# Fitting a minibinder to a site-specific integrase

A tryptophan stands out on one helix of the target, a site-specific integrase or possibly one domain of it. Its broad indole ring lies in a site that mixes aromatic and charged side chains. The binder is a helical miniprotein of 69 residues. All complexes described here are computer models, and the binding outcomes are predicted from them rather than measured.

Target sequence: MPRYKKDWWEKAKQFQEKLISLEEIKQMLPKCRDWQERVCLLLLYYTGARPSEIVLLRVENVRKFRNRIIVQIPTKKGGISRTIFLPLNELTKEIIDHLNRNPEEPLMPRIKHPWNIRDMVYRASENKYTAYFFRHNRISKLANKGYDIYTLKHFKGAKTITSVEPYIVLAGQDLRKLAKDLD

Starting binder: QEVTHMEVKEIYPTLKRLMEKYGVTPEQVYKFYGVDPDDLLEKLVREFRESPYDSPEAFLEEVIKKLLQ

Structure prediction before any mutation:
């Protein structure tokens, strides 16, 4: 098999194989030690943000607006700051349940380091997932819904489209549905 | 080449155990490599791929040995 075809198959398997389901998140939440770990897990799952970005969140970066949760994701190196709108529902509600505090204080004061997030995810998933996979999972899901490469780049906080291209290639494989739009 | 979830799962638990054994923090490891904390595990997977070692354990023991010099 040509090298480039084998590499494509390995990437396809990774992008098309089992992603993290919402049901699995619901199973992980009771295994979190406190509200800070639950909020951290929910933010990681919905935003796909880097652990180093999540640990920088302050109370003022999160607010309720109508039927959404607004999260202003900070970044420093290798990324771009962005604002992400999350659905407000029974699961995500806890993200806003702890905001009656000093706006400048850390959102999750006990979760100070990216490694704390890695440890929590690995434990709460009973060794099934690392935090590394959550970002891949979220971008894959959005690409599968048909969002364009520049929207995904912005959501990801990426400086270039190179890191997004594999997700788009895998998501766009079936051309049969285009027939109705070629008129 | 993109780093897979399975490769990270081979590196992470071994690194965690060895760091605890030798009293090394994650900050010391990323500082040694000069990488962003978010990129550490991917960097280690790529370094292991190119290393002469047959196992993550042997590779990571050498990493920590060099760090502690």
């Amino acid at each position: 098999m040509p090298r480039y075809k084998k590499d494509w198959w390995e990437k396809a398997k990774q992008f098309q194989e089992k992603l993290i389901s919402l049901e699995e998140i619901k199973q992980m939440l009771p295994k979190c030690r406190d509200w800070q770990e639950r909020v951290c897990l929910l933010l990681l799952y919905y935003t796909g943000a880097r652990p180093s970005e999540i640990v920088l969140l302050r109370v003022e970066n999160v607010r309720k607006f109508r039927n959404r949760i607004i999260v202003q994701i900070p970044t420093k190196k290798g990324g771009i700051s962005r604002t992400i709108f999350l659905p407000l529902n029974e699961l995500t509600k806890e993200i806003i349940d702890h905001l009656n505090r000093n706006p400048e204080e850390p959102l999750m004061p006990r979760i100070k380091h990216p490694w704390n997030i890695r440890d929590m995810v690995y434990r709460a998933s009973e060794n099934k997932y690392t935090a590394y996979f959550f970002r891949h999972n979220r971008i894959s899901k959005l690409a599968n819904k048909g969002y364009d490469i520049y929207t995904l780049k912005h959501f990801k906080g990426a400086k270039t489209i190179t890191s997004v291209e594999p997700y788009i290639v895998l998501a766009g494989q079936d051309l049969r549905k285009l027939a109705k739009d070629l008129d | 080449q993109e780093v897979t979830h399975m490769e990270v799962k081979e590196i992470y638990p071994t690194l965690k155990r060895l760091m605890e054994k030798y009293g090394v923090t994650p900050e010391q490891v990323y500082k040694f490599y000069g990488v962003d904390p978010d990129d550490l595990l991917e960097k280690l997977v790529r370094e292991f791929r190119e290393s002469p070692y047959d196992s993550p354990e042997a590779f990571l023991e050498e990493v920590i040995k060099k760090l502690l010099q």

The tryptophan is Trp115 of the target. The binder's first helix lies against it and reaches across target Tyr122 to Tyr132 and Phe133. The second helix also meets Trp115, while the third extends to target Arg50 and Ser52. Each design makes one substitution in the current lead, the best binder so far, and is compared with it. The starting binder is the first lead.

## 1. V3E

With V3E, predicted binding is much weaker. Val3, in the binder's opening loop, rests against target Tyr132 and hydrogen-bonds to it through its own backbone. The glutamate variant cannot be placed reliably on the target. Glutamate has the same backbone groups, so the likely problem is a charged side chain where a nonpolar one meets the ring. Valine stays.

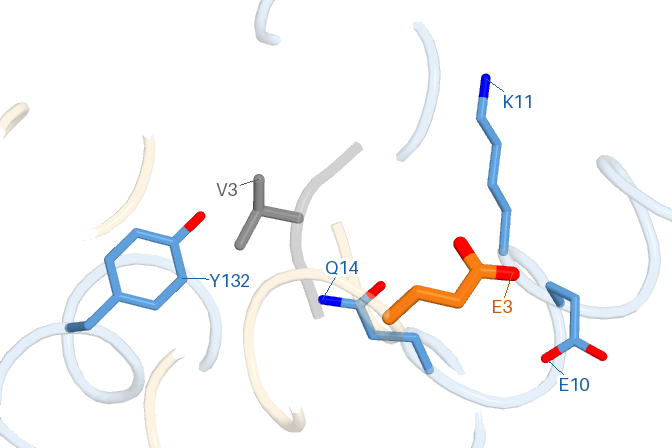
V3E laid onto the earlier design's pose, with the old side chain gray, the new one orange and target residues, including Lys11, Gln14 and Tyr132, blue. Throughout, dashed lines are the polar contacts of just the one model drawn; the text counts only contacts that most of the models share.

## 2. Y12T

Y12T is predicted to diminish binding sharply. From the binder's first helix, Tyr12 lies against target Trp115, Arg118 and Tyr122 and hydrogen-bonds to Asp119. With threonine, no dependable complex emerges. Its short side chain probably cannot span the surface that the ring covers, and the substitution is dropped.

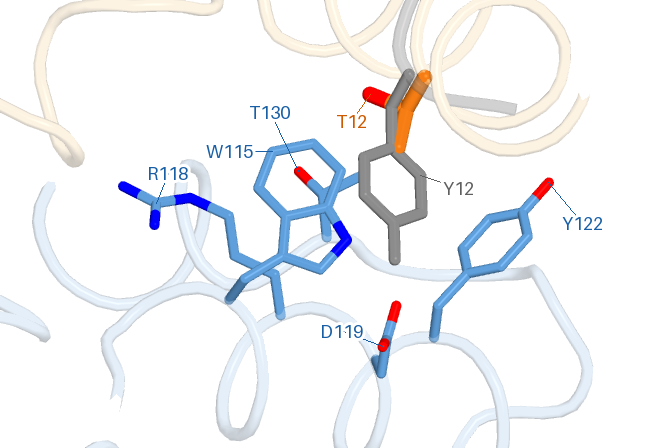
Y12T laid onto the earlier design's pose, beside target Trp115, Arg118, Asp119 and Tyr122.

## 3. H5V

Predicted affinity falls with H5V. His5, early in the binder's first helix, contacts target Tyr129 and Phe133, whereas the valine variant's position on the target is uncertain. A flat imidazole may fit these aromatic neighbors better than a short, branched group. The current lead is unchanged.

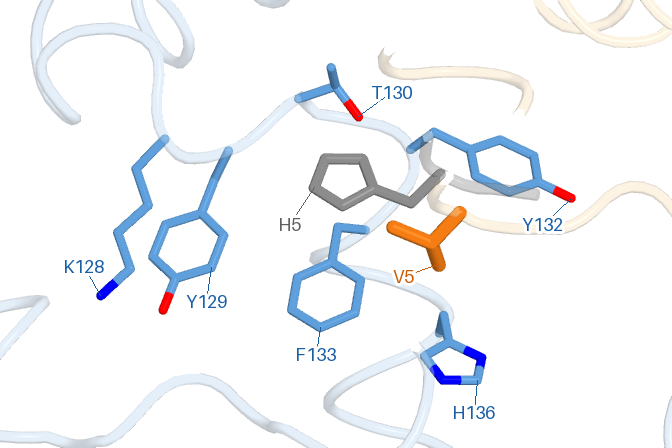
H5V near target Tyr129, Tyr132 and Phe133.

## 4. P37D

P37D is predicted to boost binding. Pro37, in the binder's third helix, touches target Pro114 and makes a backbone hydrogen bond to Arg118. Aspartate preserves these interactions and adds a salt bridge to the same arginine. Pairing a carboxylate with that positive charge plausibly explains the gain, and this design becomes the current lead.

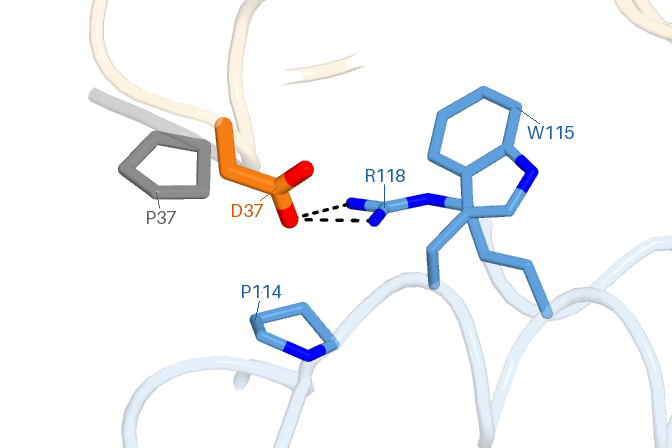
P37D with target Pro114, Trp115 and Arg118.

## 5. D37N

D37N makes predicted binding far weaker. Asparagine retains the contact with target Pro114 and the backbone hydrogen bond to Arg118, but its neutral amide cannot form the salt bridge. Binder Asp38 loses its own bridge to Arg118 as well. New contacts from binder Val3 and Tyr30 do not compensate. Because asparagine is nearly the same shape as aspartate, charge appears to be what matters here, and Asp37 stays.

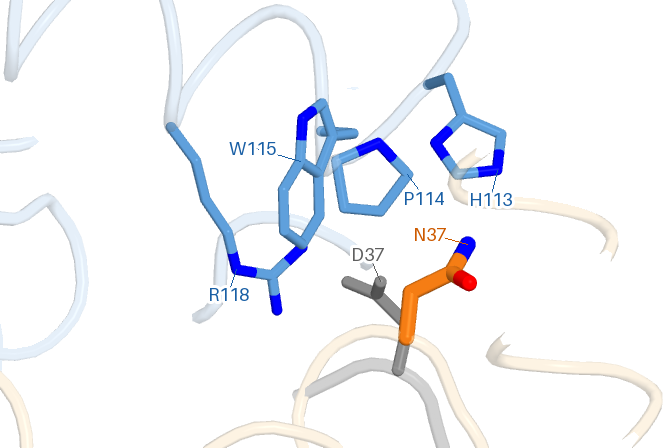
D37N beside target His113, Pro114, Trp115 and Arg118.

## 6. Q1M

Q1M leaves predicted affinity about the same. Gln1, at the tip of the binder's opening loop, has no persistent partner, while methionine reaches target Trp8. A contact made by a presumably mobile chain end may be worth little. The substitution is not kept.

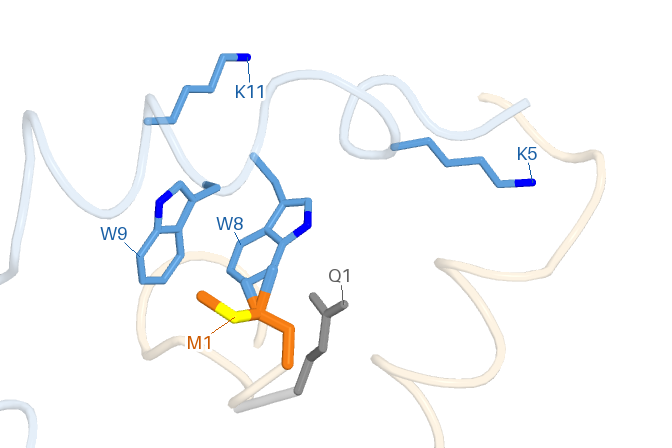
Q1M near target Lys5, Trp8, Trp9 and Lys11.

## 7. P26G

Predicted binding is weaker with P26G. Pro26, in the binder's second helix, sets its ring against target Trp115, which glycine only grazes. The loss of nonpolar surface is a likely cause, and glycine's flexibility may also loosen the helix. Proline remains.

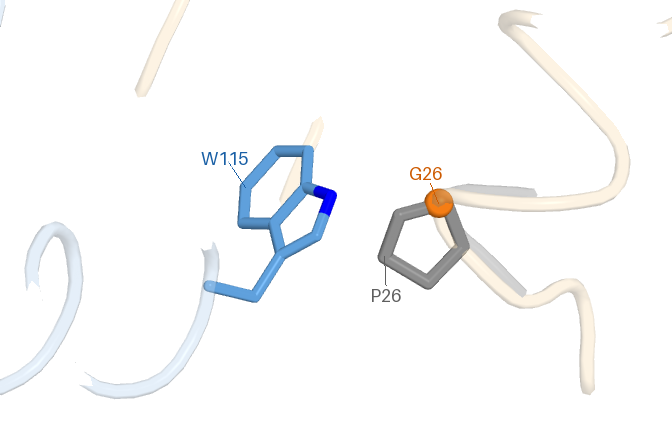
P26G next to target Trp115.

## 8. K9L

Predicted affinity rises with K9L. Lys9, in the binder's first helix, touches target Lys128 and hydrogen-bonds to its backbone. Leucine gives up that bond but nestles among target Tyr122, Lys128, Tyr129 and Thr130. The broader nonpolar fit probably helps, as may the removal of a positive charge beside a target lysine.

Elsewhere, binder Tyr30 gains a hydrogen bond to target Trp115, binder Val3 loses its packing against target Tyr132, and binder Asp38 loses its salt bridge to target Arg118. The current lead is now K9L/P37D.

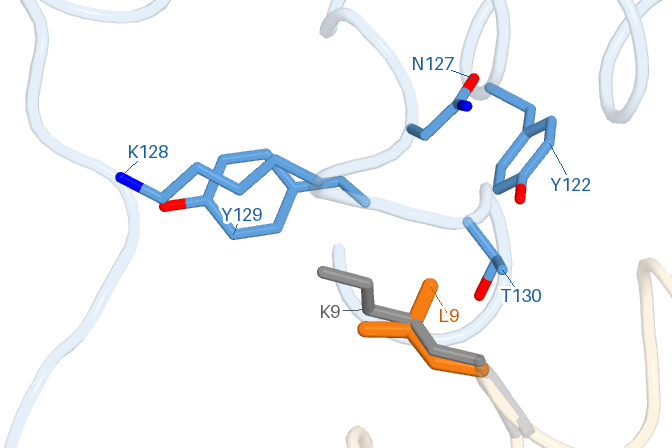
K9L among target Tyr122, Lys128, Tyr129 and Thr130.

## 9. R49Q

R49Q is predicted to diminish binding. Arg49, in the binder's third helix, only brushes target Lys5, and glutamine makes no lasting contact, so the local change explains little. Farther away, binder Pro26 and Glu27 lose contacts with target His113, and binder Tyr30 loses its hydrogen bond to target Trp115. The second helix may be less well seated, a cost that the restored bridge from binder Asp38 to target Arg118 does not seem to offset. Arginine is retained.

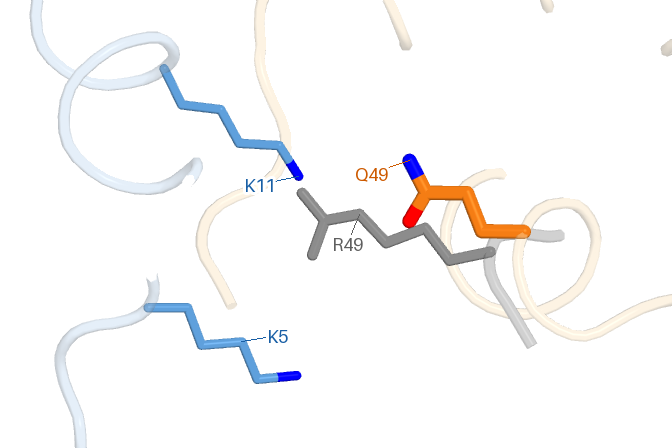
R49Q with target Lys5 and Lys11.

## 10. E2P

With E2P, predicted binding is essentially unchanged. Glu2, in the binder's opening loop, rests on target Pro166, whereas proline makes only glancing contact with target Trp8. Neither interaction seems decisive, and the current lead keeps glutamate.

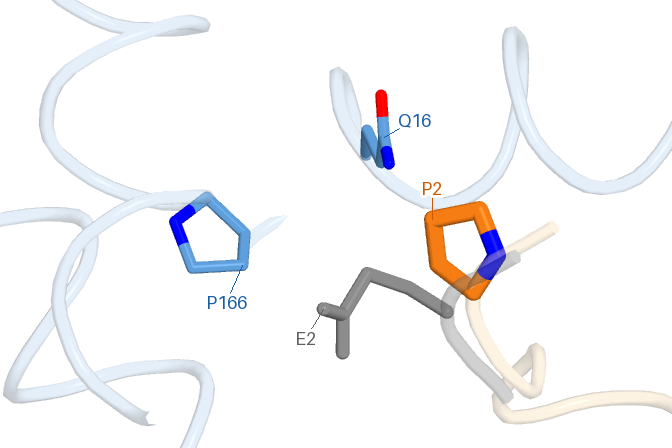
E2P near target Gln16 and Pro166.

## 11. Q1M

Q1M, now made in K9L/P37D, leaves predicted affinity roughly level. This time neither glutamine nor methionine holds a contact with the target, although binder Val3 settles back against target Tyr132. Similar results in both backgrounds suggest that the first residue contributes little. Glutamine stays.

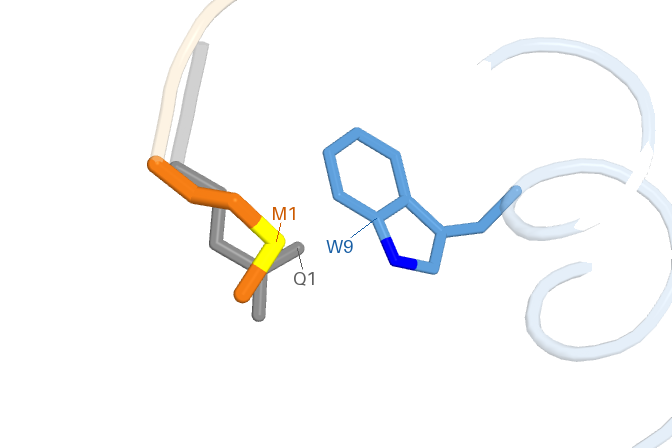
Q1M beside target Trp9.

## 12. L40I

Predicted affinity falls with L40I. At this position in the binder's third helix, both isomers merely skim target Trp115, so direct contacts do not explain the result. Binder Pro26 does lose its contact with target His113. Isoleucine branches closer to the backbone and may disturb how the binder's helices fit together. The current lead keeps leucine.

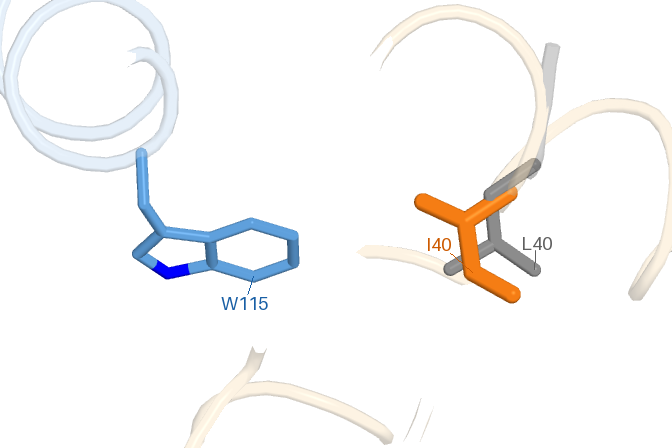
L40I next to target Trp115.

## 13. D38Y

D38Y is predicted to diminish binding greatly. In the current lead, Asp38 of the third helix lies against target Arg50, hydrogen-bonds to the backbone and side chain of Ser52, and forms a salt bridge with Lys76. The tyrosine variant yields no trustworthy arrangement of the complex. A bulky neutral ring probably suits this polar, positively charged patch poorly, and aspartate remains.

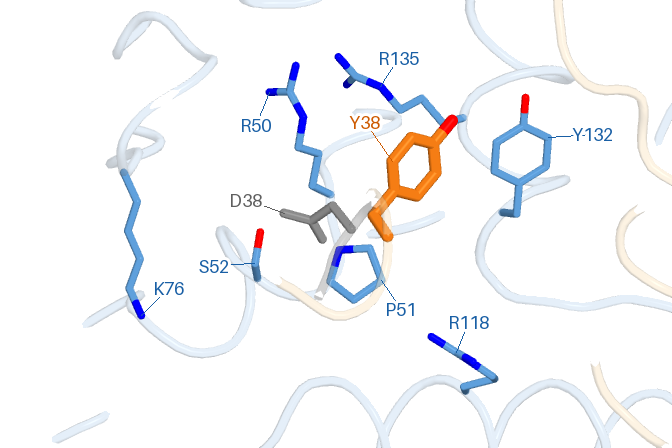
D38Y among target Arg50, Ser52, Lys76 and Arg118.

## 14. M19V

M19V gives weaker predicted binding. Met19 reaches from the binder's first helix to target Trp115, while valine, apparently too short, finds no regular partner. Binder Pro26 and Glu27 also lose their contacts with target His113. The bridge from binder Asp38 to target Arg118 returns without making up the difference, and methionine is kept.

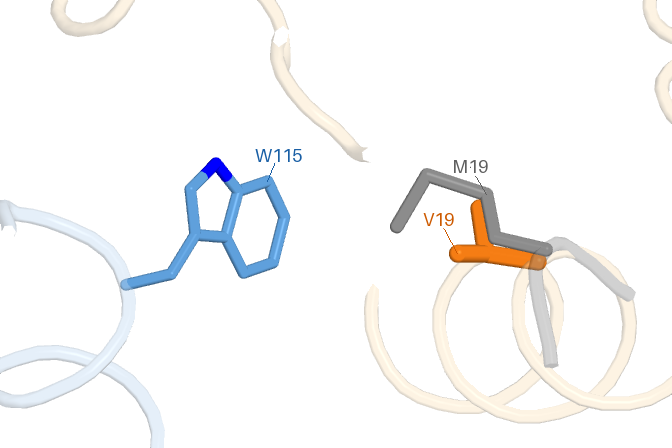
M19V beside target Trp115.

## 15. E7D

With E7D, predicted affinity falls. Glu7, in the binder's first helix, has marginal contact with target Trp8, and the shorter aspartate has none that persists. Binder Pro26 parts from target His113, and binder Tyr30 and Asp37 lose hydrogen bonds to target Trp115, while binder Asp38 regains its bridge to target Arg118. Aspartate is less favorable in helices than glutamate, so the effect may be indirect. Glu7 stays.

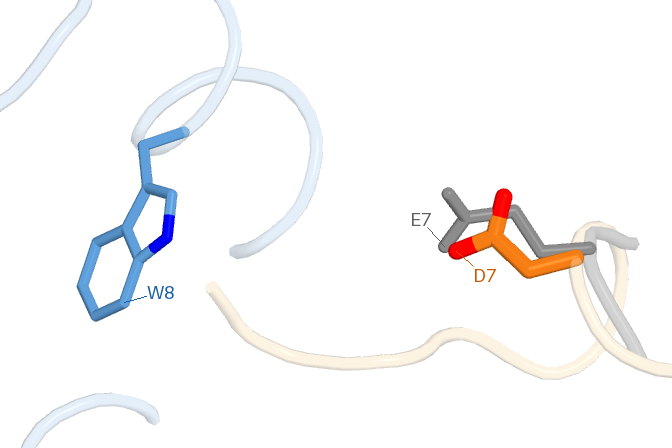
E7D near target Trp8.

## 16. E10K

E10K makes little difference to predicted binding. Glu10 of the binder's first helix hydrogen-bonds to target Tyr4 and leans on Trp8, and lysine maintains neither interaction. Tolerance of a charge reversal suggests that these contacts are dispensable. The substitution is not carried forward.

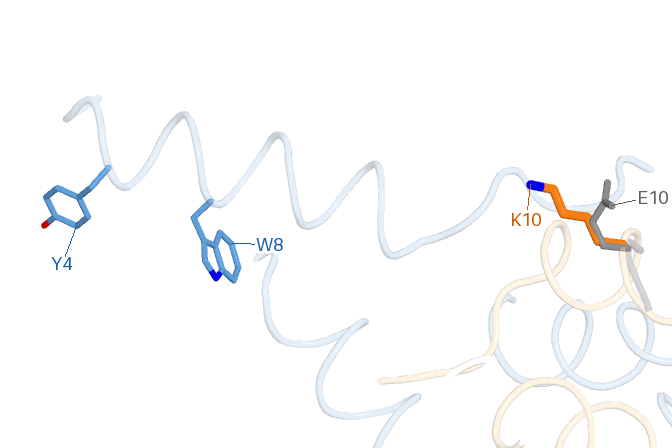
E10K with target Tyr4 and Trp8.

## 17. Y12W

Predicted binding is stronger with Y12W. In the current lead, Tyr12 contacts target Trp115, Arg118, Tyr122 and Thr130 and hydrogen-bonds to the backbone and side chain of Asp119. Tryptophan stays against Trp115, Arg118 and Tyr122 but gives up the rest. In the third helix, binder Asp38 gains a salt bridge to target Arg50, and binder Glu42 gains packing and a hydrogen bond with target Tyr132.

Taken with Y12T, this suggests that a large aromatic surface matters more here than a hydroxyl group, though the new third-helix contacts may also contribute. The substitution is kept.

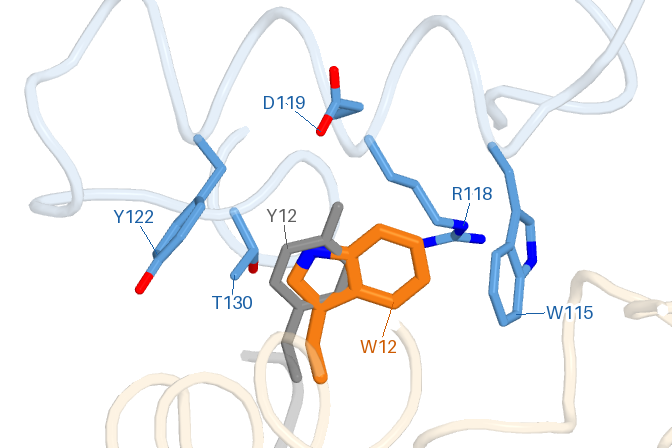
Y12W among target Trp115, Arg118, Asp119, Tyr122 and Thr130.

## The resulting binder

The best design overall is K9L/Y12W/P37D. Its predicted binding is much stronger than that of the starting binder, and its interface is modeled with confidence.

Final sequence: QEVTHMEVLEIWPTLKRLMEKYGVTPEQVYKFYGVDDDDLLEKLVREFRESPYDSPEAFLEEVIKKLLQ

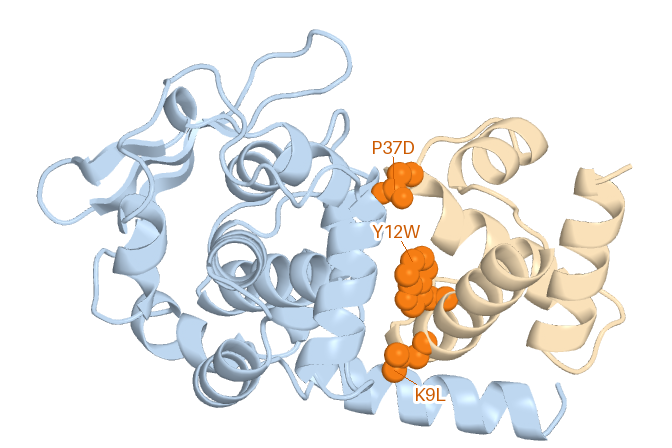
The whole final complex, with the target pale blue, the binder pale orange and the K9L/Y12W/P37D side chains as orange spheres.

## What this target wants from a binder

The predictions favor broad nonpolar coverage of target Trp115 and the nearby tyrosines. Binder position 12 calls for a large aromatic residue, with tryptophan the best of those tried, and position 9 does better with leucine than with lysine. Binder Met19 and Pro26 add to the cover over target Trp115, while binder Val3 and His5 suit the patch formed by target Tyr129, Tyr132 and Phe133.

On the polar side of the site, the predictions favor aspartate at binder positions 37 and 38. The former pairs with target Arg118, and the latter fits beside target Arg50 and Ser52. Binder positions 1, 2 and 10 tolerate the substitutions tried without benefiting from them.

The models argue against shrinking the side chains that meet target Trp115, putting a negative charge at binder position 3, neutralizing position 37 or placing a bulky ring at position 38. They also favor keeping binder Glu7, Leu40 and Arg49. These residues have little direct contact with the target, yet even modest substitutions there come with lost second-helix contacts and weaker predicted binding.